Target, the UPF0102 protein CL609_01820 from Chloroflexota (possibly a single domain of it): MGFLQKHELGRWGEQTANDFLAQQGVKILAKNYRSRYGEIDLIGWDGDSLVFFEVKTRQSLHFGSPDQAVAGDKIKHIINTALIYISTYYHQEPLWRIDIISINRNPKSNSYDVQWIKNAAA

Starting binder, a nanobody (VHH): EVQLVESGGGLVQPGRSLTLSCAASGFTISGILMGWYRQAPGKQRELVAAIWLDLRVDADSVKGRFTISRDNAKNSIYLQMNSLRPEDTALYYCARHGTVQLGREGVWGQGTQVTVSS

This is the structural model for those sequences.
């Protein structure tokens, strides 16, 4: 497997996050939801909460990656896209939040770790 | 009684501007997701613009031409509509989204008609 190119790493990361979240009991509703304001990588139900997921994927030979915050301007784009989604599909506004799925892939061993950071925009 | 009352609709020529108003009563709009929606004859109701806190979004169909705003002191939201086109002809509704966890029902106004015609 080795080092993945940037585009390949992104696709792998999104699929890995999808599989991880499904195993955690999240009901995935949408992938790569786009609006004029931006894109949300995954949308799903975590229990009674509608969650908008940002997937951050990196490759490193060093484990122990720190949690990654969403950049300030990017968080506004995610929130705006979430508002479009909620306003389009829900007359009853759900409890909702934005979470980060942080994935660190070791290209030598092909191992990876996943961190689920809840309420990343709170 | 919780109510939303729209006003400001009318007949306007293409290229002109119009401001819609929505006065809320029976609840305070501050901090609530509020929106403008429209329904043209024979079409489904669609989002036009939404406001939450200090964030505002508009739908692709009105991209950059319509601006939602809120005045908490008047308990009202507005829709500034610029560069109006015939395809903007519709019944425009103000809405408050409901929330199940808070027992709050969604609320719609009666609508105000906007007709864009030469």
């Amino acid at each position: 497997m080795g080092f993945l190119q940037k585009h390949e790493l992104g696709r792998w990361g999104e699929q890995t996050a999808n599989d991880f979240l499904a195993q955690q009991g999240v009901k995935i509703l949408a992938k790569n939801y786009r609006s004029r304001y931006g894109e949300i990588d995954l949308i799903g139900w975590d229990g009674d909460s509608l969650v908008f997921f940002e997937v951050k994927t990196r490759q490193s030979l060093h484990f122990g990656s720190p949690d990654q915050a969403v950049a300030g301007d990017k968080i506004k784009h995610i929130i705006n896209t979430a508002l479009i989604y909620i306003s389009t599909y829900y007359h009853q506004e759900p409890l909702w939040r934005i979470d980060i799925i942080s994935i660190n892939r070791n290209p030598k061993s092909n191992s990876y770790d996943v961190q689920w950071i809840k309420n990343a925009a709170a | 009684e919780v109510q939303l009352v729209e006003s400001g609709g009318g007949l306007v020529q293409p290229g002109r501007s119009l401001t819609l108003s929505c006065a809320a009563s029976g609840f305070t709009i501050s901090g609530i997701l509020m929106g403008w929606y429209r329904q043209a004859p024979g079409k489904q109701r669609e989002l036009v613009a939404a406001i939450w806190l200090d964030l505002r979004v508009d739908a692709d169909s009105v991209k950059g031409r319509f601006t939602i705003s809120r005045d908490n002191a008047k308990n009202s939201i507005y829709l500034q509509m610029n560069s109006l086109r015939p395809e903007d002809t519709a019944l425009y509704y103000c809405a408050r989204h409901g929330t199940v966890q808070l027992g709050r029902e969604g609320v719609w106004g009666q609508g105000t008609q906007v007709t864009v015609s030469s």

The site comprised a target helix running from about K76 to T88, the following loop from Y90 to L95, the strand residue W96, and a separate loop bearing R36 and Y37. The binder's CDR2 lay against the helix and the R36 loop, its CDR3 ran along the Y90 to L95 loop, and several framework residues added contacts. Numbering is sequential along each chain and follows no antibody scheme.

All structures and binding changes here were computed with a model, and none was measured. Each candidate was made from, and compared with, the best design so far, called the template.

## Candidate 1: R104A

R104A, in CDR3, was predicted to be damaging. The arginine had only grazed target Q92, yet the alanine variant could not be placed reliably on the target. So light a contact did not readily explain the result. The starting design remained the template.

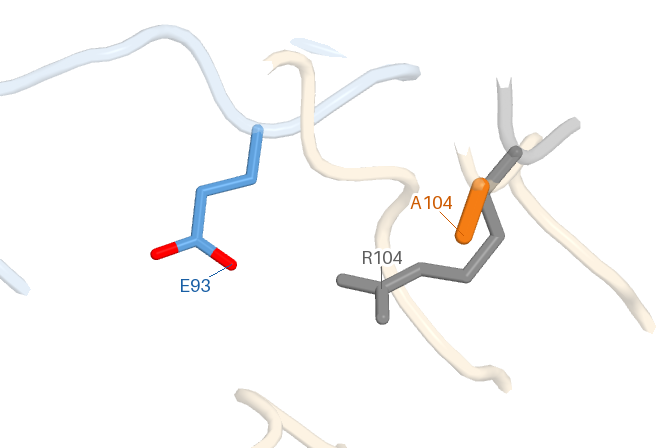
R104A near target E93, with the old side chain in gray, the new one in orange and the target in blue. In every panel, a dashed line is a polar contact in that particular model; the text follows the consensus of the predictions, so the two can differ.

## Candidate 2: V57Q

Predicted binding was greatly reduced by V57Q, in CDR2. The valine had nestled among target Y37, N80, L83 and I84, where the helix met the R36 loop, and no dependable binding mode emerged with glutamine. A longer side chain ending in a polar amide probably suited this largely hydrophobic patch poorly.

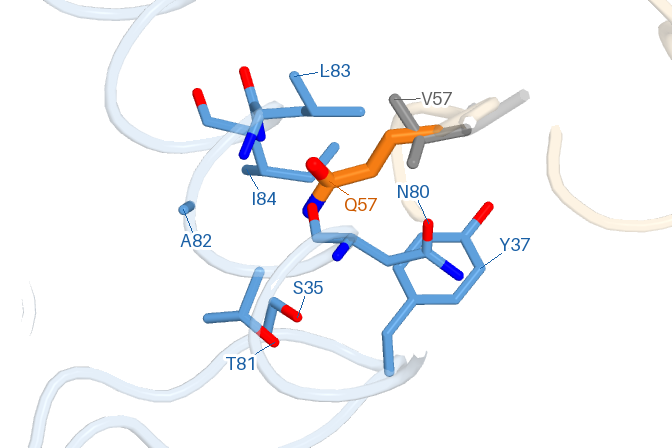
V57Q laid onto the template's pose, among target residues including Y37, N80, L83 and I84.

## Candidate 3: D58V

The CDR2 substitution D58V was predicted to be very harmful. The aspartate had formed a salt bridge with target R36 and a hydrogen bond with target Y37, along with backbone hydrogen bonds to both. Valine has neither a charge nor a polar group on its side chain, which may be why the modelled complex became uncertain.

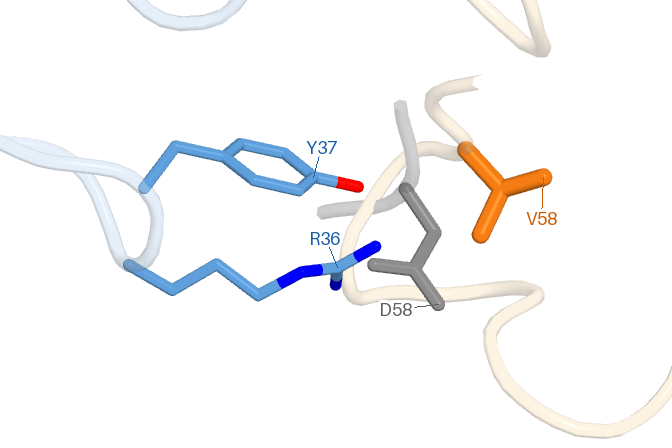
D58V beside target R36 and Y37.

## Candidate 4: D58R

D58R, at the same position, sharply reduced predicted binding. It replaced the acidic partner of target R36 and Y37 with a long, positively charged side chain, and the binder's placement became unreliable. Repulsion from R36 may have contributed, but neutral valine had also fared badly, so loss of the carboxylate was the simpler explanation.

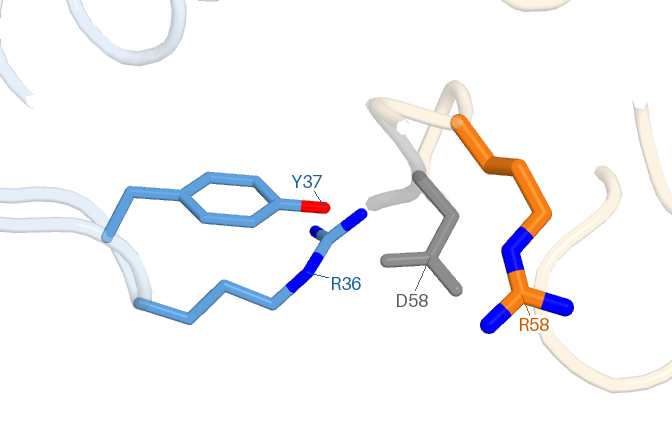
D58R with target R36 and Y37.

## Candidate 5: V57W

V57W, in CDR2, was predicted to be severely damaging. Valine's fit against target Y37, N80, L83 and I84 gave way to an ill-defined complex. Tryptophan offers plenty of hydrophobic surface, so the likely trouble was its bulk. Together with the glutamine result, this suggested a space suited to a compact, nonpolar side chain.

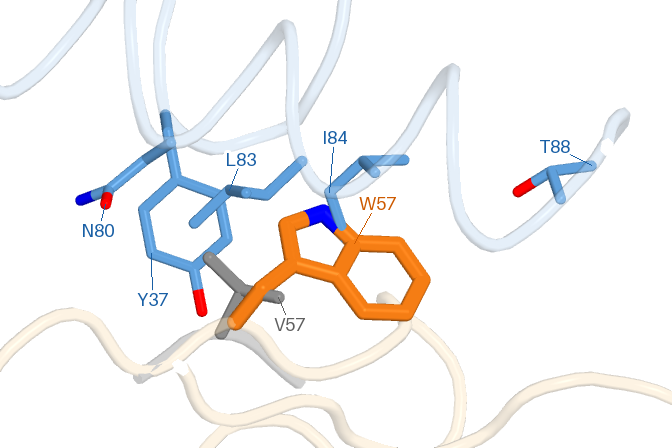
V57W superimposed on the template's pose, with target Y37, N80, L83, I84 and T88.

## Candidate 6: L55F

L55F, in CDR2, was predicted to be advantageous. Leucine had rested on I79 and L83 of the target helix, whereas phenylalanine lay against K76 and I79. The ring kept the position hydrophobic and may have helped by reaching the aliphatic part of the lysine, about a turn earlier in the helix than I79. This candidate became the template.

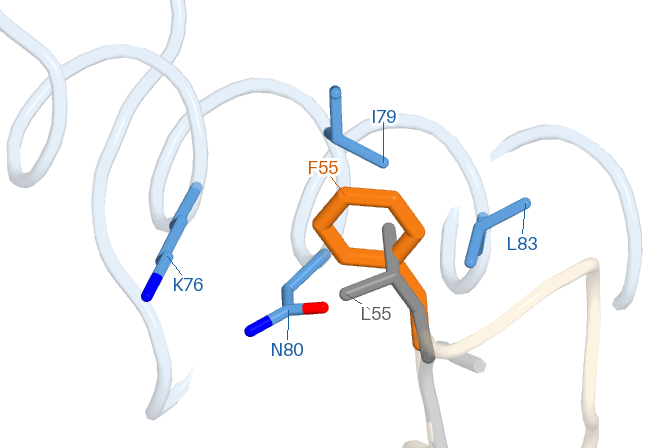
L55F alongside target K76, I79, N80 and L83.

## Candidate 7: A50Y

With A50Y, in CDR2, predicted binding was much reduced. Alanine had made only marginal contact with S87 on the target helix, and the tyrosine variant had no convincing docked arrangement. A light contact need not mean spare room, and the large ring may have crowded the helix or neighboring binder residues.

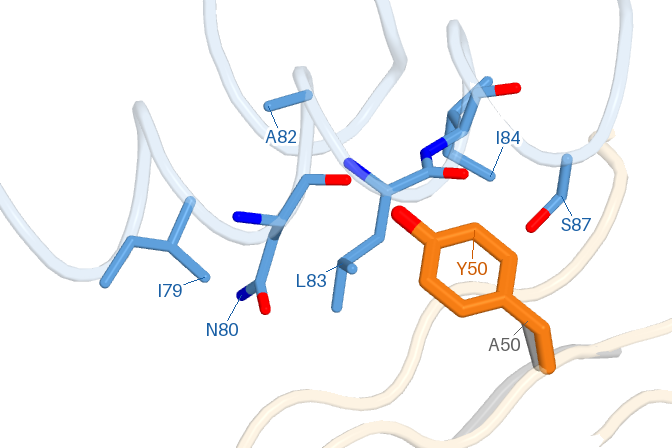
A50Y overlaid on the template's pose, near target residues including L83, I84 and S87.

## Candidate 8: G98I

The CDR3 substitution G98I was predicted to be harmful. In the template, the glycine's backbone was hydrogen-bonded to the backbone of target E93. Isoleucine lost that bond and merely brushed target E93 and P94. Its branched side chain plausibly kept the two main chains from lining up as they had with glycine.

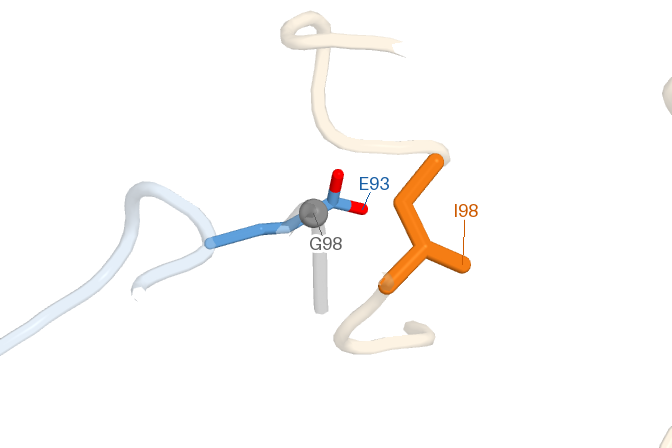
G98I near target E93, with the previous binder laid onto the new pose.

## Candidate 9: D58R

D58R, now on the template carrying F55, was predicted to be highly damaging. The CDR2 aspartate had still held its salt bridge to target R36 and its hydrogen bonds to that loop, including target Y37. With arginine the binding mode was again unresolved, so the nearby phenylalanine evidently did not compensate.

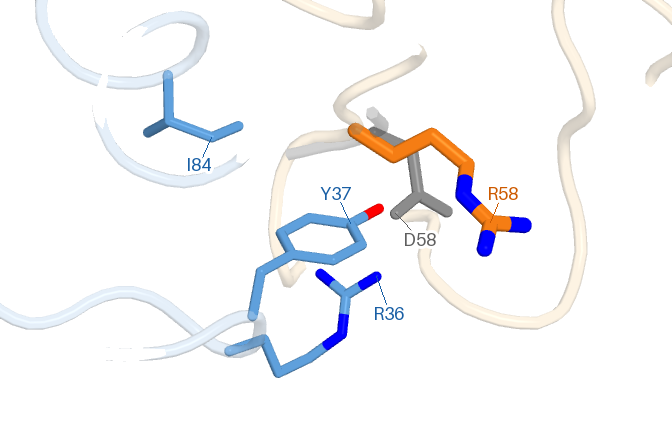
D58R placed on the template's pose, with target R36, Y37 and I84.

## Candidate 10: V57Q+D58R

Predicted binding was greatly reduced for the CDR2 pair V57Q+D58R. It removed both the valine that sat against target Y37 and the helix, and the aspartate that paired with target R36. No trustworthy complex was obtained. Each substitution had been very harmful alone in the predictions, and nothing suggested that one offset the other.

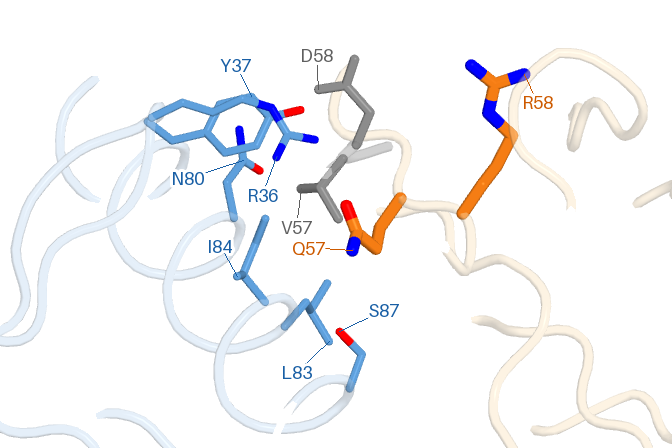
V57Q+D58R with target R36, Y37, N80, L83, I84 and S87.

## Candidate 11: G98S

G98S, in CDR3, was predicted to be strongly damaging. Glycine had bonded through its main chain to target E93, while the serine variant could not be positioned with confidence. Since serine is small, bulk alone was an unlikely cause. The loop may have needed a backbone conformation that only glycine adopts easily.

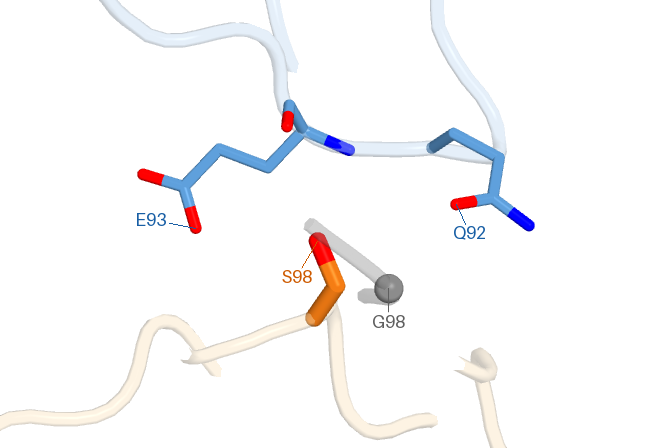
G98S laid onto the template's pose beside target Q92 and E93.

## Candidate 12: G98Y

G98Y, at that same CDR3 position, cut predicted binding sharply. The template's backbone pairing with target E93 gave way to an uncertain interface. Isoleucine, serine and tyrosine had all fallen short, consistent with a need for glycine's flexibility or its lack of a side chain. The contacts did not explain why isoleucine cost the least.

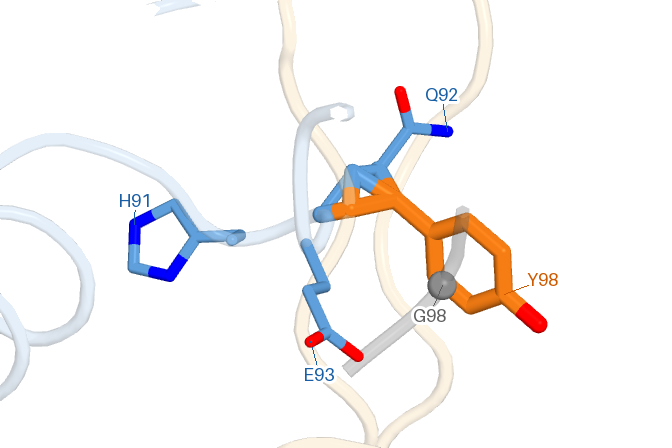
G98Y next to target H91, Q92 and E93.

## Candidate 13: V57Q

On the F55 template, V57Q was predicted to be very harmful. The CDR2 valine had kept its contacts with target Y37, N80, L83 and I84, and glutamine again left the binder without a clear placement. The apparent need for a small hydrophobic residue held with either leucine or phenylalanine at binder position 55.

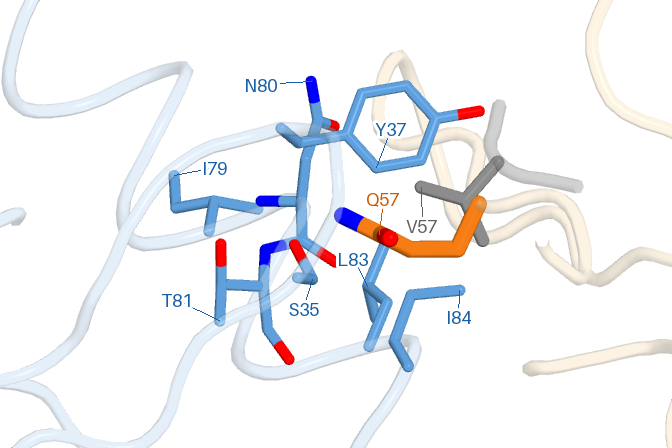
V57Q superimposed on the template's pose, with target residues including Y37, I79, N80, L83 and I84.

## Candidate 14: T99S

Predicted binding was improved by T99S, in CDR3. Serine kept the hydroxyl and dropped a methyl group, and both residues only skimmed target Q92 and E93. The differences lay elsewhere: binder L47 gained contact with target I84, and binder G106 gained a backbone hydrogen bond to target Q92. Meanwhile, binder W52 lost contact with target I79, and target R36 lost its salt bridge to binder D60 and its contact with binder K63.

Removing threonine's branch may have let CDR3 settle differently, although this mix of gains and losses gave no clear cause. The candidate became the template, carrying L55F+T99S.

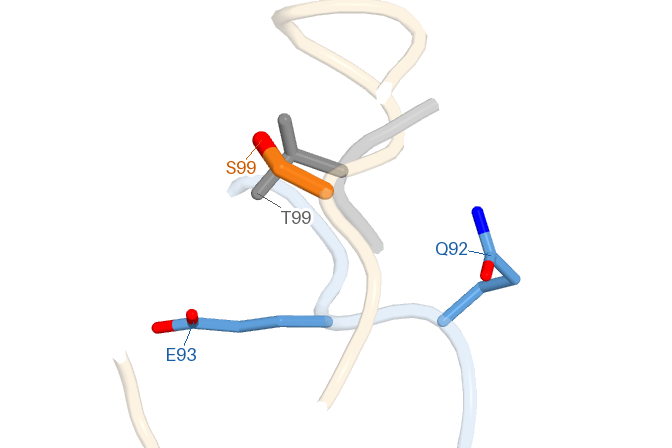
T99S beside target Q92 and E93.

## Candidate 15: W52L+G106P

W52L+G106P, in CDR2 and CDR3 respectively, was predicted to be helpful. Tryptophan had touched target L83 and W96, and the smaller leucine kept only L83. At binder position 106, glycine's backbone hydrogen bond to target Q92 was replaced by proline resting against target H91 and Q92. Binder S99 gained a backbone hydrogen bond to Q92, while binder H97 and W108 lost hydrogen bonds to target H91.

Proline may have stiffened CDR3, and leucine may have sat more easily against the helix, but neither was tried alone, so the gain could not be assigned to either. Both were carried into the new template.

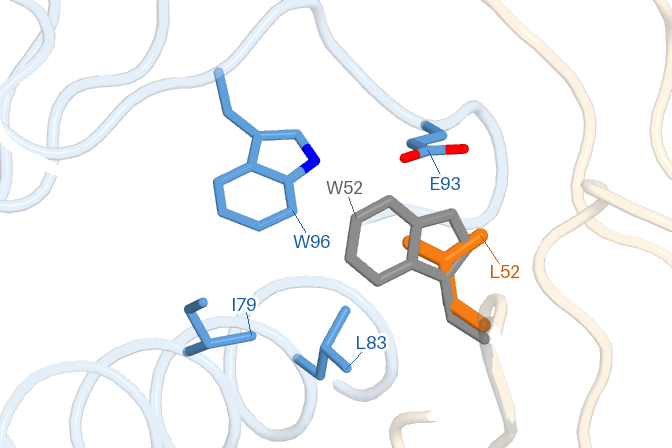
W52L with target I79, L83, E93 and W96.

## Candidate 16: V57Q

V57Q, made on this updated template, greatly reduced predicted binding. Despite the changes in CDR2 and CDR3, valine had still occupied the patch formed by target Y37, N80, L83 and I84, and the glutamine complex was once more poorly defined. The preference thus seemed to belong to the patch itself.

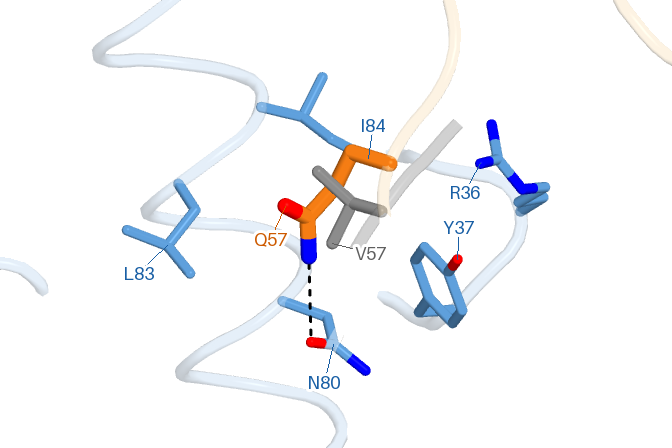
V57Q among target R36, Y37, N80, L83 and I84.

## Candidate 17: Q101Y

Q101Y, in CDR3, was predicted to be tolerated, with binding about the same. Glutamine had scarcely reached target L95, whereas tyrosine lay against it. An aromatic ring is a reasonable partner for leucine, but the closer contact brought no evident benefit, and the template kept Q101.

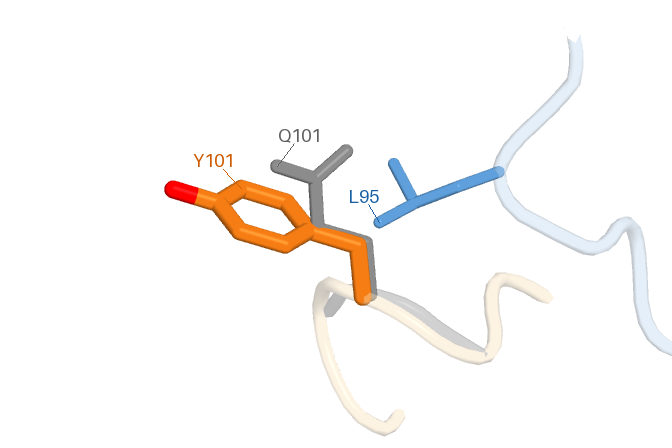
Q101Y beside target L95.

## Candidate 18: Q101L

Predicted binding was essentially unchanged by Q101L. Like tyrosine, leucine turned a glancing CDR3 contact with target L95 into a fuller one. Polar, aromatic and aliphatic residues all fared alike, which suggested that this contact contributed little. The substitution was not carried forward.

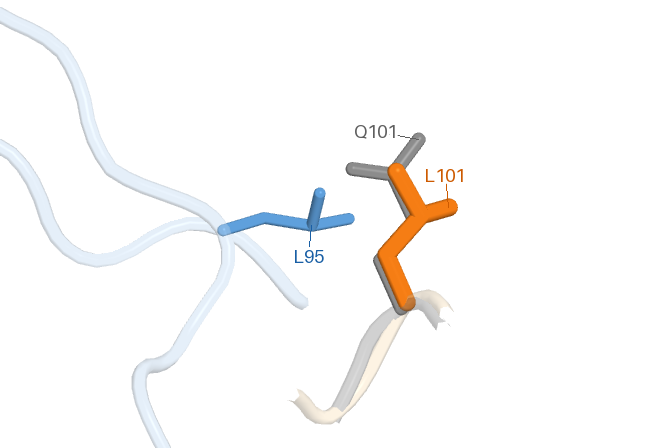
Q101L beside target L95.

## The resulting design

The best design overall was candidate 15, which differed from the start by W52L+L55F+T99S+G106P: EVQLVESGGGLVQPGRSLTLSCAASGFTISGILMGWYRQAPGKQRELVAAILLDFRVDADSVKGRFTISRDNAKNSIYLQMNSLRPEDTALYYCARHGSVQLGREPVWGQGTQVTVSS

Its predicted binding was greatly improved over the start, and its interface was modelled with confidence.

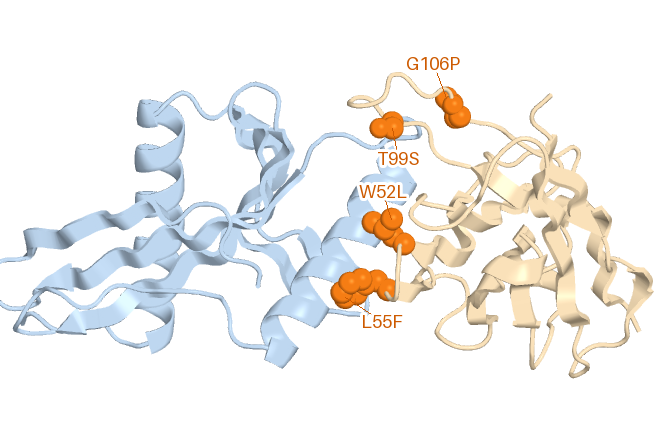
The whole final complex, with the target in pale blue, the binder in pale orange and the side chains that differ from the start as orange spheres.

## What the predictions favored

Against the target helix, the predictions favored hydrophobic CDR2 side chains of suitable size. Compact V57 fitted among target Y37, N80, L83 and I84. Phenylalanine was preferred to leucine at binder position 55 and lay on target I79 and L83 in the final design, while binder L52 touched target L83. From the framework, binder L47 met target I84 and S87, and binder Y37 hydrogen-bonded to the backbone of S87. At the adjoining loop, the favored residue was an acidic D58, paired with target R36 and hydrogen-bonded to target Y37.

Along the target's Y90 to L95 loop, the predictions favored close main-chain pairing. In the final design, binder G98 bonded to the backbones of target H91 and E93, binder V100 to that of E93, and binder H97 to that of Y90. Serine was preferred to threonine at binder position 99 and arginine to alanine at 104. P106 was supported only in combination with L52, and position 101 accepted varied side chains without gain.

The binder changes to avoid, according to the predictions, were a longer polar or bulky residue at 57, loss of the aspartate at 58, a large ring at 50, trimming R104 to alanine, and replacing the glycine at 98, even with something as small as serine.